# Side-chain substitutions in a nanobody modelled against a DUF1330 protein

Target, a DUF1330 domain-containing protein from Chloroflexota: MEPHAQGSDTGKTAYLVGDIEVTDPEKYGEYASGVPETVAAYGGKYLVRGVSGEVLEGLWQPNRLVVLEFESMERAKAWYDSPEYADLKKIRQNASIGNLIFADGA

Starting nanobody (VHH): QVQLVESGGGLVQPGGSLRLSCAASGFTLNNNDANWYRQVPGQGLEWVTSILSDDLTLYADSVKGRFTVSRDNPKSTVSLQMNSLKPEDTGVYYCMAIDFRGPPTKHWGQGTQVTVSS

Backbone model:
């Protein structure tokens, strides 16, 4: 039996924030064309997609900045761990260097 | 209503070139990912190339070095320059773009025929 966090979904929106550096453009193409449909299947939407952003201060120099919005953390995690996303996740991990987090909205 | 329209297909000899274009109505391709797929006779639908919203270009191994995808900003279109064409490139070429103004939605064009024949 896997324990699961109680009360983790409080009705707050959830966000994936990612910074992705493409290292293998040919492999990344299959990921890039296929992943949006998996996001849609879990009700997610892209708020920021594939831009580096304007650096205002600090040392962080993002490459492809991605922000996804999901209706809840439960839905966001369900997408990330979904069978629909699983093979694409492996492609992204092999074709890029990524820093990805989930965060609750306010 | 969103529609994509491909143009520029035709009959060419091996080694020849064609330039395909894809134009959108109902939204602009300038801020979106655009993708080219092809349907080769006797085979399934095959991804060919993409140009992402940040202009990163991605190519299938079978076309790398021969095909170039680009945006044509004055025309608000995406183009596919196909050089050194081979009989194996024969097929119907489709433009696909994703509408990101909500949950992502794929939009497909009706296709343009490319025939490479000796």
């Amino acid at each position: 039996m896997e324990p699961h966090a109680q009360g983790s979904d409080t009705g707050k929106t959830a966000y994936l924030v990612g910074d992705i550096e493409v290292t293998d453009p040919e492999k990344y193409g299959e990921y890039a064309s296929g992943v949006p449909e998996t996001v849609a299947a879990y009700g997610g939407k892209y708020l920021v997609r594939g831009v580096s952003g304007e650096v205002l201060e600090g040392l962080w120099q993002p490459n492809r900045l991605v922000v996804l919005e999901f209706e809840s953390m439960e839905r966001a995690k369900a997408w990330y761990d979904s069978p629909e996303y699983a093979d694409l996740k492996k492609i992204r991990q092999n074709a890029s260097i990524g820093n990805l987090i989930f965060a609750d909205g306010a | 209503q969103v529609q994509l329209v491909e143009s520029g297909g035709g009959l060419v000899q091996p080694g020849g070139s064609l330039r395909l274009s894809c134009a959108a109505s109902g939204f602009t391709l300038n801020n979106n990912d655009a993708n080219w797929y092809r349907q080769v006779p006797g085979q399934g639908l095959e991804w060919v190339t993409s140009i992402l919203s940040d202009d990163l270009t991605l190519y299938a191994d079978s076309v790398k070095g021969r095909f170039t995808v680009s945006r044509d900003n004055p025309k608000s279109t995406v183009s596919l320059q196909m050089n050194s064409l081979k009989p194996e490139d024969t097929g119907v070429y489709y433009c696909m773009a994703i509408d990101f103004r909500g949950p992502p939605t794929k939009h497909w064009g009706q296709g343009t025929q490319v025939t490479v024949s000796s």

The site comprised a helical surface of the target running from P25 to A40, the loop residues G43 and G44, and strand residues including V22, K45, Y46, R49 and R64. The binder met it with all three CDRs and part of its framework. Residues are numbered sequentially along each chain, without an antibody numbering scheme.

All structures and binding effects here were computed and would need confirming by experiment. Each step modified the best design so far, called the reference, and was compared with it.

## 1. Positions 31 and 58

The binder received N to R at position 31 in CDR1 and L to D at position 58 in CDR2. N31 had made a backbone hydrogen bond with target R49, and L58 had rested against target P25, Y28 and G29.

Predicted affinity decreased, and the starting design remained the reference. The variant could not be placed reliably on the target. An arginine near target R49 may have been repelled, and an aspartate would have suited the nonpolar patch poorly, but the two effects were not separated.

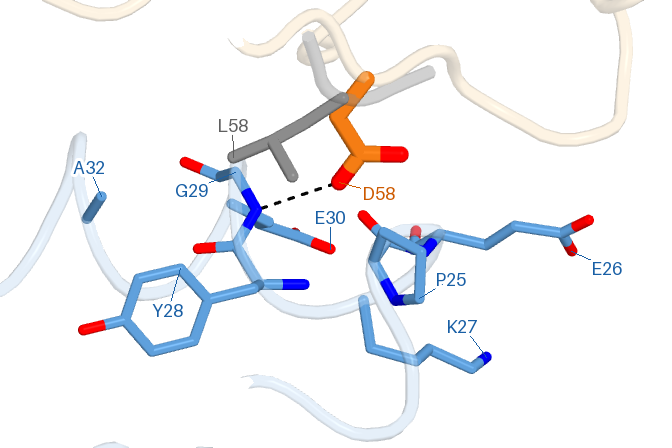
L to D at binder position 58 near target P25 through E30 and A32, with the old side chain in gray, the new one in orange and target residues in blue. Dashes in these pictures mark polar contacts in a single prediction; some don't hold up in repeat predictions, and the text doesn't count them.

## 2. Position 106

The substitution was K to S at position 106 in CDR3, where the lysine had formed a salt bridge with target E37.

The predicted outcome was a large gain of affinity, and this variant became the reference. S106 had no persistent contact with the target, and binder L56 lost its packing against target V22. These changes did not explain the gain, although exposed salt bridges often contribute little once the cost of desolvating and ordering a long side chain is paid.

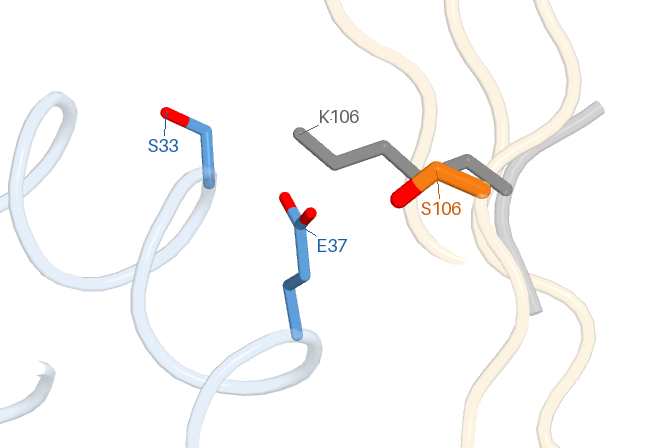
K to S at binder position 106, with target S33 and E37.

## 3. Position 100

CDR3 received F to L at position 100. The phenylalanine had lain against target P36, Y46 and R49.

The mutant was classified as strongly affinity-reducing in the prediction and was discarded. L100 reached only target Y46, and binder N31 lost its backbone hydrogen bond with target R49. In this background, the smaller side chain probably left space that the surrounding residues did not fill.

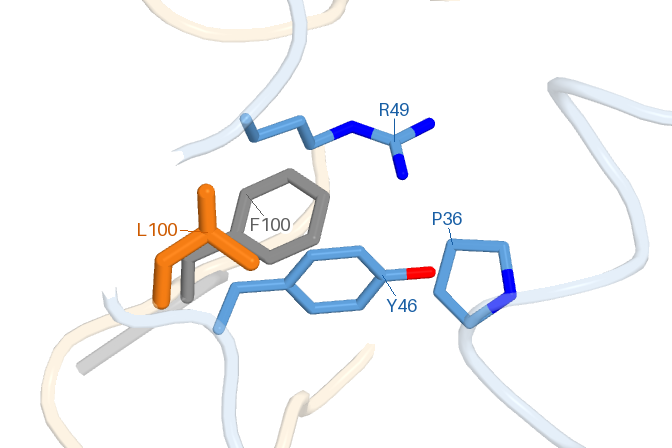
F to L at binder position 100, with target P36, Y46 and R49.

## 4. Positions 58, 99, 101 and 103

Four substitutions were combined: L to Y at position 58, D to E at position 99, R to L at position 101 and P to I at position 103. Binder L58 had covered target P25, Y28 and G29, and P103 had touched target A40. Neither D99 nor R101 had engaged the target consistently.

Benchmarked against the reference, the variant ranked higher for predicted binding, and all four substitutions were carried forward. Y58 covered the same patch as the leucine, while I103 extended across target A40, G43 and K45. Binder I98 gained packing against target S33, and E99 and L101 still made no lasting contact. Broader nonpolar coverage was a plausible cause, though no single substitution could be credited.

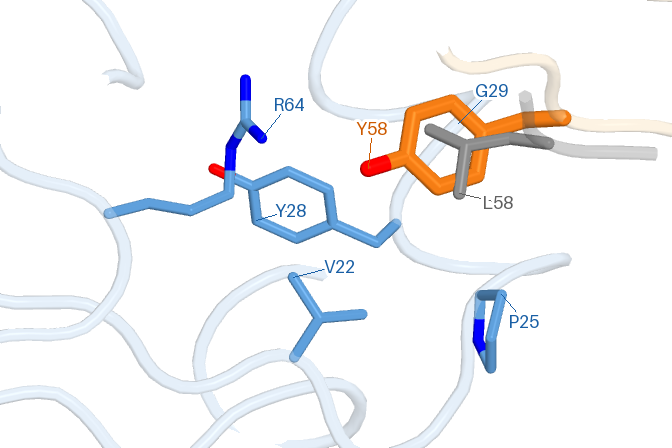
L to Y at binder position 58, with target V22, P25, Y28, G29 and R64.

## 5. Position 102

This step introduced G to D at position 102 in CDR3, where the glycine had only grazed target K45.

Predicted affinity stayed at about the level of the reference, which was kept. D102 formed a salt bridge with target K45. At the edge of the site, the attraction may have done no more than repay the cost of displacing water from both charges.

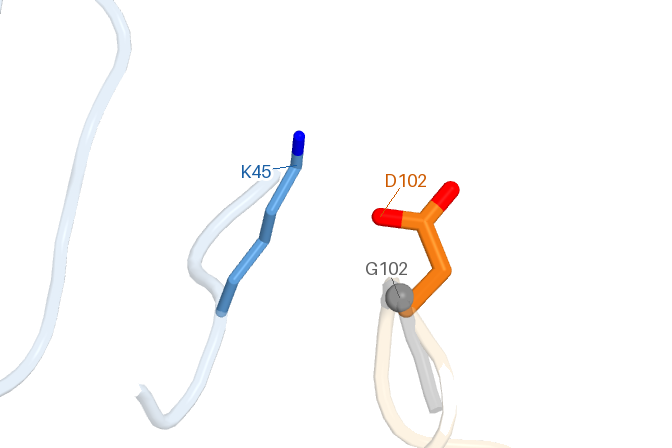
G to D at binder position 102, with target K45.

## 6. Position 59

The substitution was Y to F at position 59 in CDR2. The tyrosine had made marginal contact with target E26.

With the phenylalanine introduced, modelled affinity held roughly steady, and the reference was unchanged. F59 was just as peripheral, which suggested that the tyrosine hydroxyl contributed little to the interface.

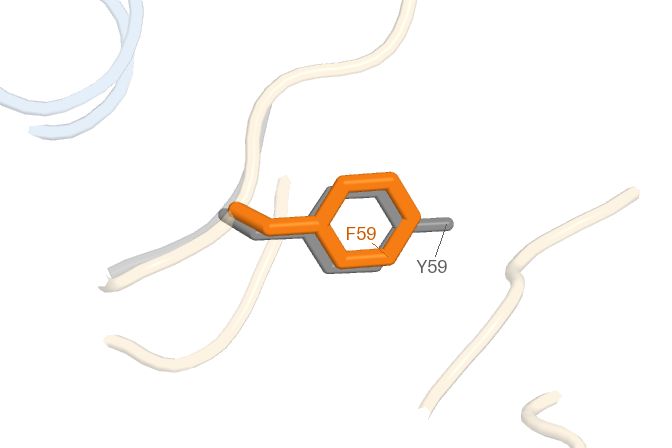
Y to F at binder position 59, with no target residue near enough to be shown.

## 7. Positions 56 and 100

L to A at position 56 in CDR2 was paired with F to L at position 100. Binder L56 had brushed target R64, and F100 had lain against target P36, Y46 and R49.

Predicted affinity increased, and the double mutant became the reference. A56 remained at the fringe of target R64, while L100 contacted both Y46 and R49 of the target. Binder L52 gained packing against target A32, and binder S106 a hydrogen bond to target E37. Binder N31 and S53 lost their hydrogen bonds with target R49, and binder I98 left target S33.

The same leucine at position 100 had been strongly unfavorable in step 3, so its effect appeared to depend on its surroundings. Shortening residue 56 may have let the binder settle differently, although the substitutions from step 4 were also now present.

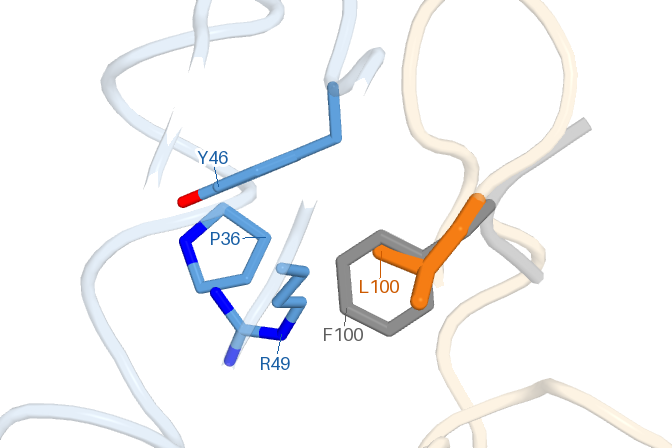
F to L at binder position 100, with target P36, Y46 and R49.

## 8. Positions 52 and 100

The binder received L to I at position 52 in CDR2 and L to F at position 100. L52 had sat against target A32, and L100 against target Y46 and R49.

The prediction was a large loss of affinity, and neither substitution was kept. F100 regained target P36, but I52 left target A32 and only skimmed target R64. Because phenylalanine had served in earlier references, suspicion fell on isoleucine, which branches closer to the backbone than leucine. A poorer fit of F100 in this background could not be excluded.

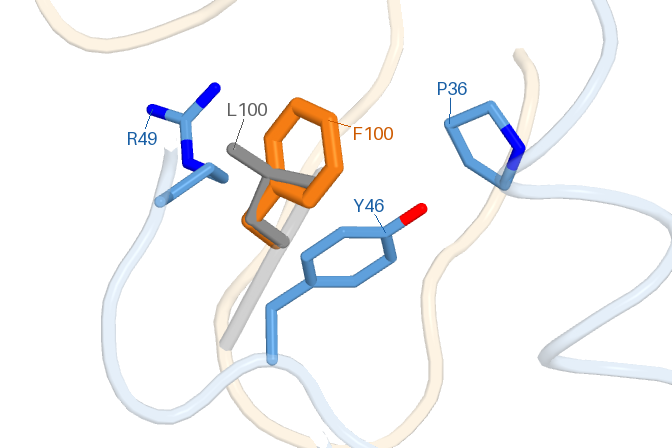
L to F at binder position 100, with target P36, Y46 and R49.

## 9. Position 54

CDR2 received D to S at position 54. The aspartate had formed a salt bridge with target R64.

The model classed the mutant as strongly affinity-reducing, and the reference stood. No dependable binding pose emerged. Since this was the only change, the result suggested that the carboxylate helped anchor CDR2, a role that a short, neutral serine could not fill.

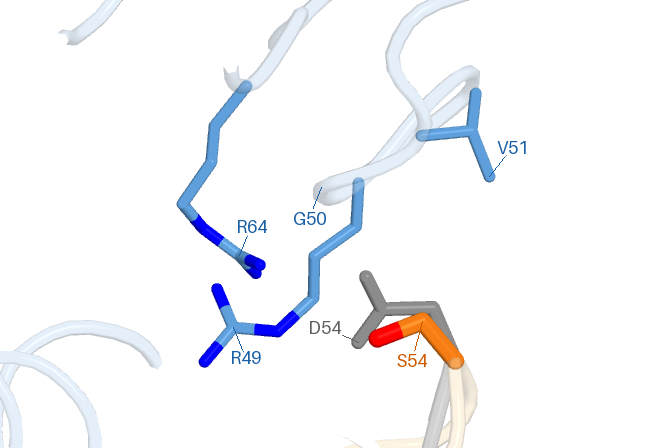
D to S at binder position 54, with the variant overlaid on the earlier design's pose beside target R49, G50, V51 and R64.

## 10. Positions 33 and 103

D to T at position 33 in CDR1 was combined with I to P at position 103. Binder D33 had formed a salt bridge with target R49, and I103 had covered target A40, G43 and K45.

The variant ranked far below the reference for predicted binding and was dropped. Its position on the target was uncertain, so no new contacts could be assigned. Proline at position 103 had been compatible with a defined pose in the starting design, making the missing charge at position 33 the likelier cause, though it was not isolated here.

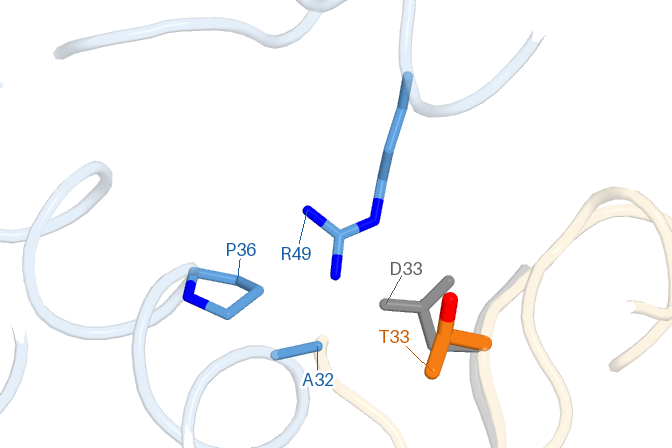
D to T at binder position 33, with the variant overlaid on the earlier design's pose beside target A32, P36 and R49.

## 11. Position 50

The substitution was S to N at position 50 in CDR2. The serine had lightly touched target G29 and S33.

Computed affinity improved over the reference, and N50 was carried forward. The asparagine formed a hydrogen bond to the backbone of target G29. Glycine leaves the helix backbone accessible, and the longer amide side chain probably bridged a gap that serine could not.

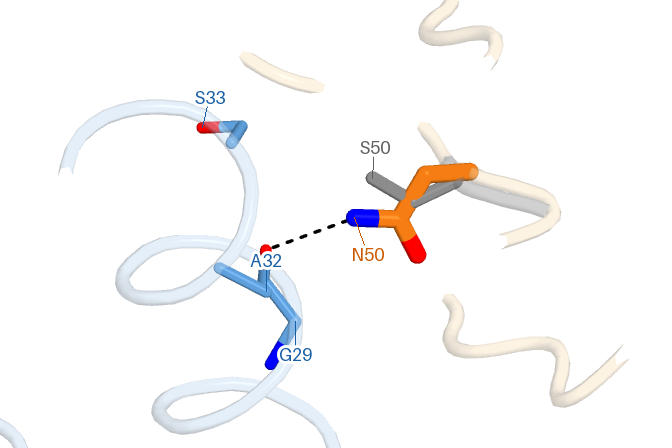
S to N at binder position 50, with target G29, A32 and S33.

## 12. Positions 102 and 103

CDR3 received G to A at position 102 and I to Y at position 103. G102 had lain loosely alongside target G44, K45 and Y46, and I103 had covered target A40, G43 and K45.

With both introduced, predicted affinity fell, and the reference was retained. A102 only grazed target G44 and K45, while Y103 contacted target G43, G44 and K45 but no longer A40. Position 102 had already tolerated aspartate, so the bulky ring's departure from target A40 was the more plausible, though unproven, explanation.

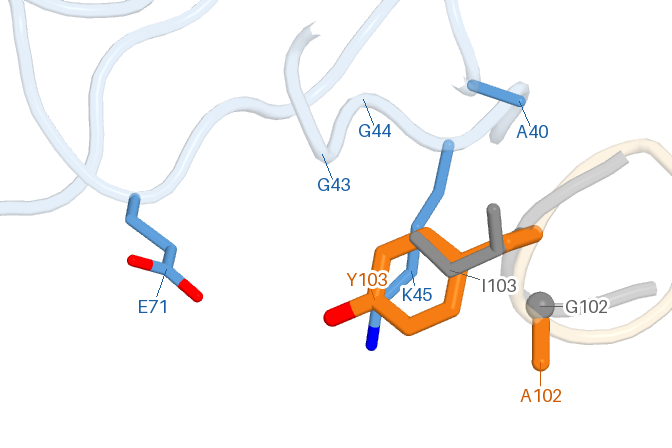
G to A at binder position 102 and I to Y at position 103, with target A40, G43, G44, K45 and E71.

## 13. Position 35

This step introduced N to K at position 35 in CDR1, where the asparagine had packed against target S33.

Predicted affinity decreased sharply, and the substitution was not kept. K35 stayed against target S33 and hydrogen-bonded to both its side chain and its backbone. However, binder W47 lost contact with target E26, and binder I103 with target K45. The new bonds probably could not compensate for fitting a long, charged side chain into the middle of the interface.

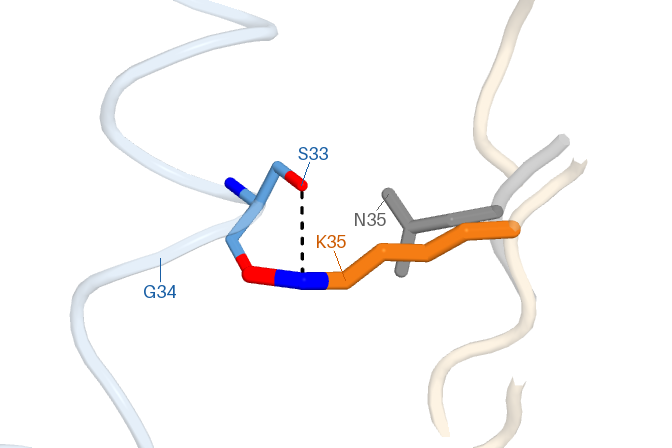
N to K at binder position 35, with target S33 and G34.

## 14. Position 56

The substitution was A to L at position 56, restoring the starting residue. The alanine had been in slight contact with target R64.

The computed outcome was a loss of affinity, so A56 stayed. L56 engaged target R64 no more closely, and binder D54 lost its packing against target G50. The extra bulk may have disturbed the neighboring aspartate. This single substitution supported a contribution from alanine to the gain in step 7.

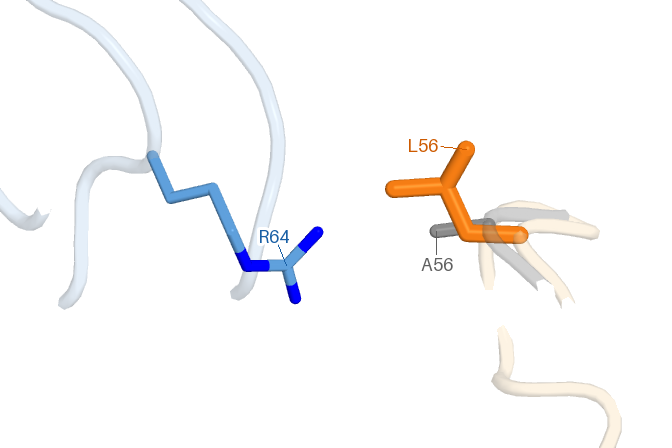
A to L at binder position 56, with target R64.

## 15. Positions 58 and 106

Y to S at position 58 was paired with S to R at position 106. Binder Y58 had covered target P25, Y28 and G29, and S106 had packed against and hydrogen-bonded to target E37.

The mutant was predicted to be strongly affinity-reducing and was set aside. The binder shifted on the target. S58 touched target P25 and E26 and bonded to the E26 backbone, while R106 formed a salt bridge with target E37 and bonded to the backbone of target S33. Binder D33, N50 and L52 gained contacts with target R64, P25 and V22, respectively, but binder N35 and Y37 lost target S33, and binder W47 lost target G29.

The new polar contacts apparently did not replace the original fit along the helix. Either substitution could have been responsible, as both echoed features disfavored in steps 1 and 2.

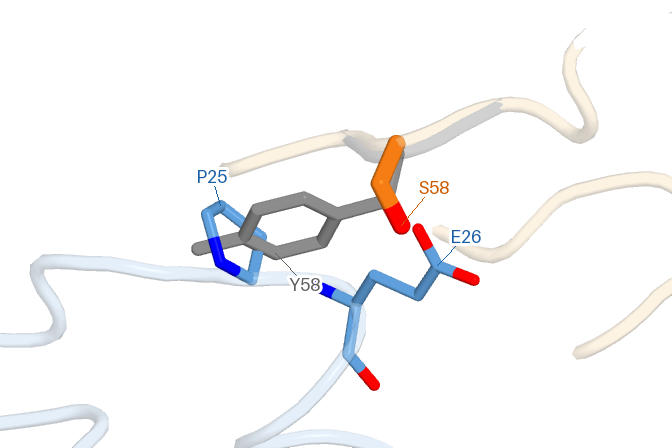
Y to S at binder position 58, with the old binder overlaid on the new pose beside target P25 and E26.

## 16. Positions 52 and 59

The binder received L to Q at position 52 and Y to D at position 59. L52 had sat against target A32, and Y59 had been at the margin of target E26.

Against the reference, which was kept, the variant ranked far lower for predicted binding. Q52 hydrogen-bonded to target R64 in place of packing on A32, and D59 remained marginal. Binder W47 lost target E26, binder N50 lost its bond to target G29, and binder L100 lost target R49. As in step 8, the decline coincided with residue 52 leaving target A32, but repulsion between D59 and target E26 might also have contributed.

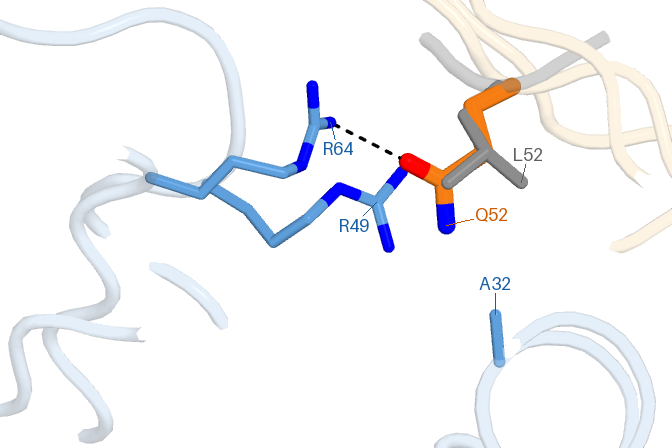
L to Q at binder position 52, with target A32, R49 and R64.

## 17. Position 33

CDR1 received D to G at position 33. The aspartate had been paired with target R49 in a salt bridge.

With glycine introduced, modelled affinity fell steeply, and the reference stood. G33 made no stable contact. Binder D54 gained packing against target R49, but binder N35 and Y37 lost target S33, and binder L100 lost target Y46. Together with step 10, this suggested that the salt bridge helped hold the surrounding interface in register.

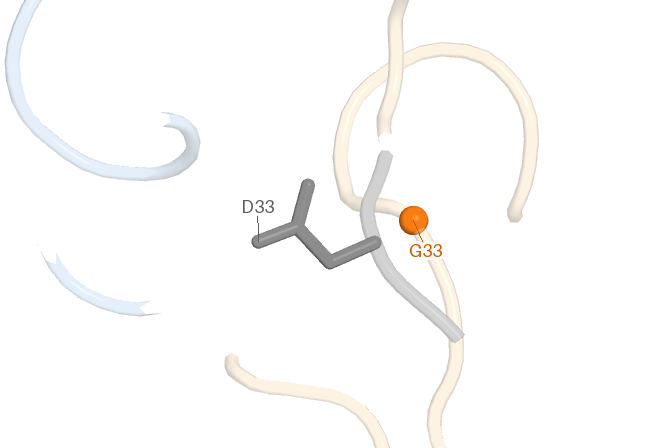
D to G at binder position 33, with the old binder overlaid on the new pose and no target residue near enough to be shown.

## The best design

The best design was the reference established in step 11. Its predicted binding was far better than that of the starting nanobody, and its interface was modelled with confidence. It differed from the start by N50, A56, Y58, E99, L100, L101, I103 and S106.

Final sequence: QVQLVESGGGLVQPGGSLRLSCAASGFTLNNNDANWYRQVPGQGLEWVTNILSDDATYYADSVKGRFTVSRDNPKSTVSLQMNSLKPEDTGVYYCMAIELLGIPTSHWGQGTQVTVSS

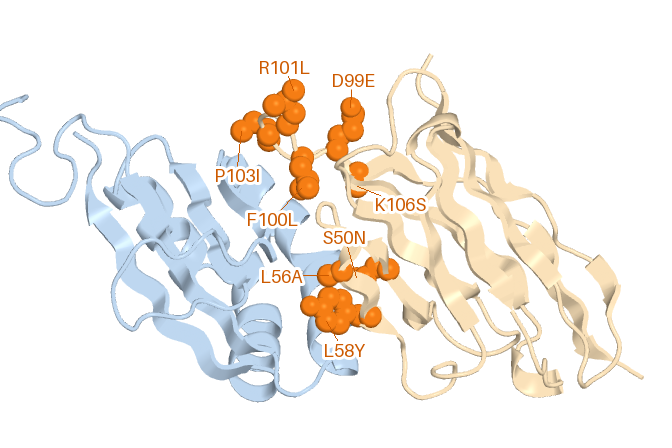
The whole final complex, with the target in pale blue, the binder in pale orange and side chains that differ from the start as orange spheres.

## What the predictions favored for this target

The predictions favored aspartates at binder positions 33 and 54, facing target R49 and R64. Along the target helix, they favored a compact N35 against target S33 and the N50 amide bonded to the backbone of target G29. Framework Y37 and W47 also lined this helix but were never varied.

Nonpolar packing completed the modelled interface, with binder L52 on target A32, Y58 over target P25, Y28 and G29, and I103 across target A40, G43 and K45. These preferences came from combined substitutions and were less certain. Binder L100, against target Y46 and R49, fared well in designs that also had the small A56. Serine was preferred to lysine at position 106, even at the cost of a salt bridge.

The predictions argued against removing either arginine-facing aspartate, putting lysine at position 35, enlarging residue 56 or, more tentatively, placing small polar residues at position 58. An extra salt bridge or hydrogen bond brought no predicted benefit when it lay at the rim or came at the expense of existing packing.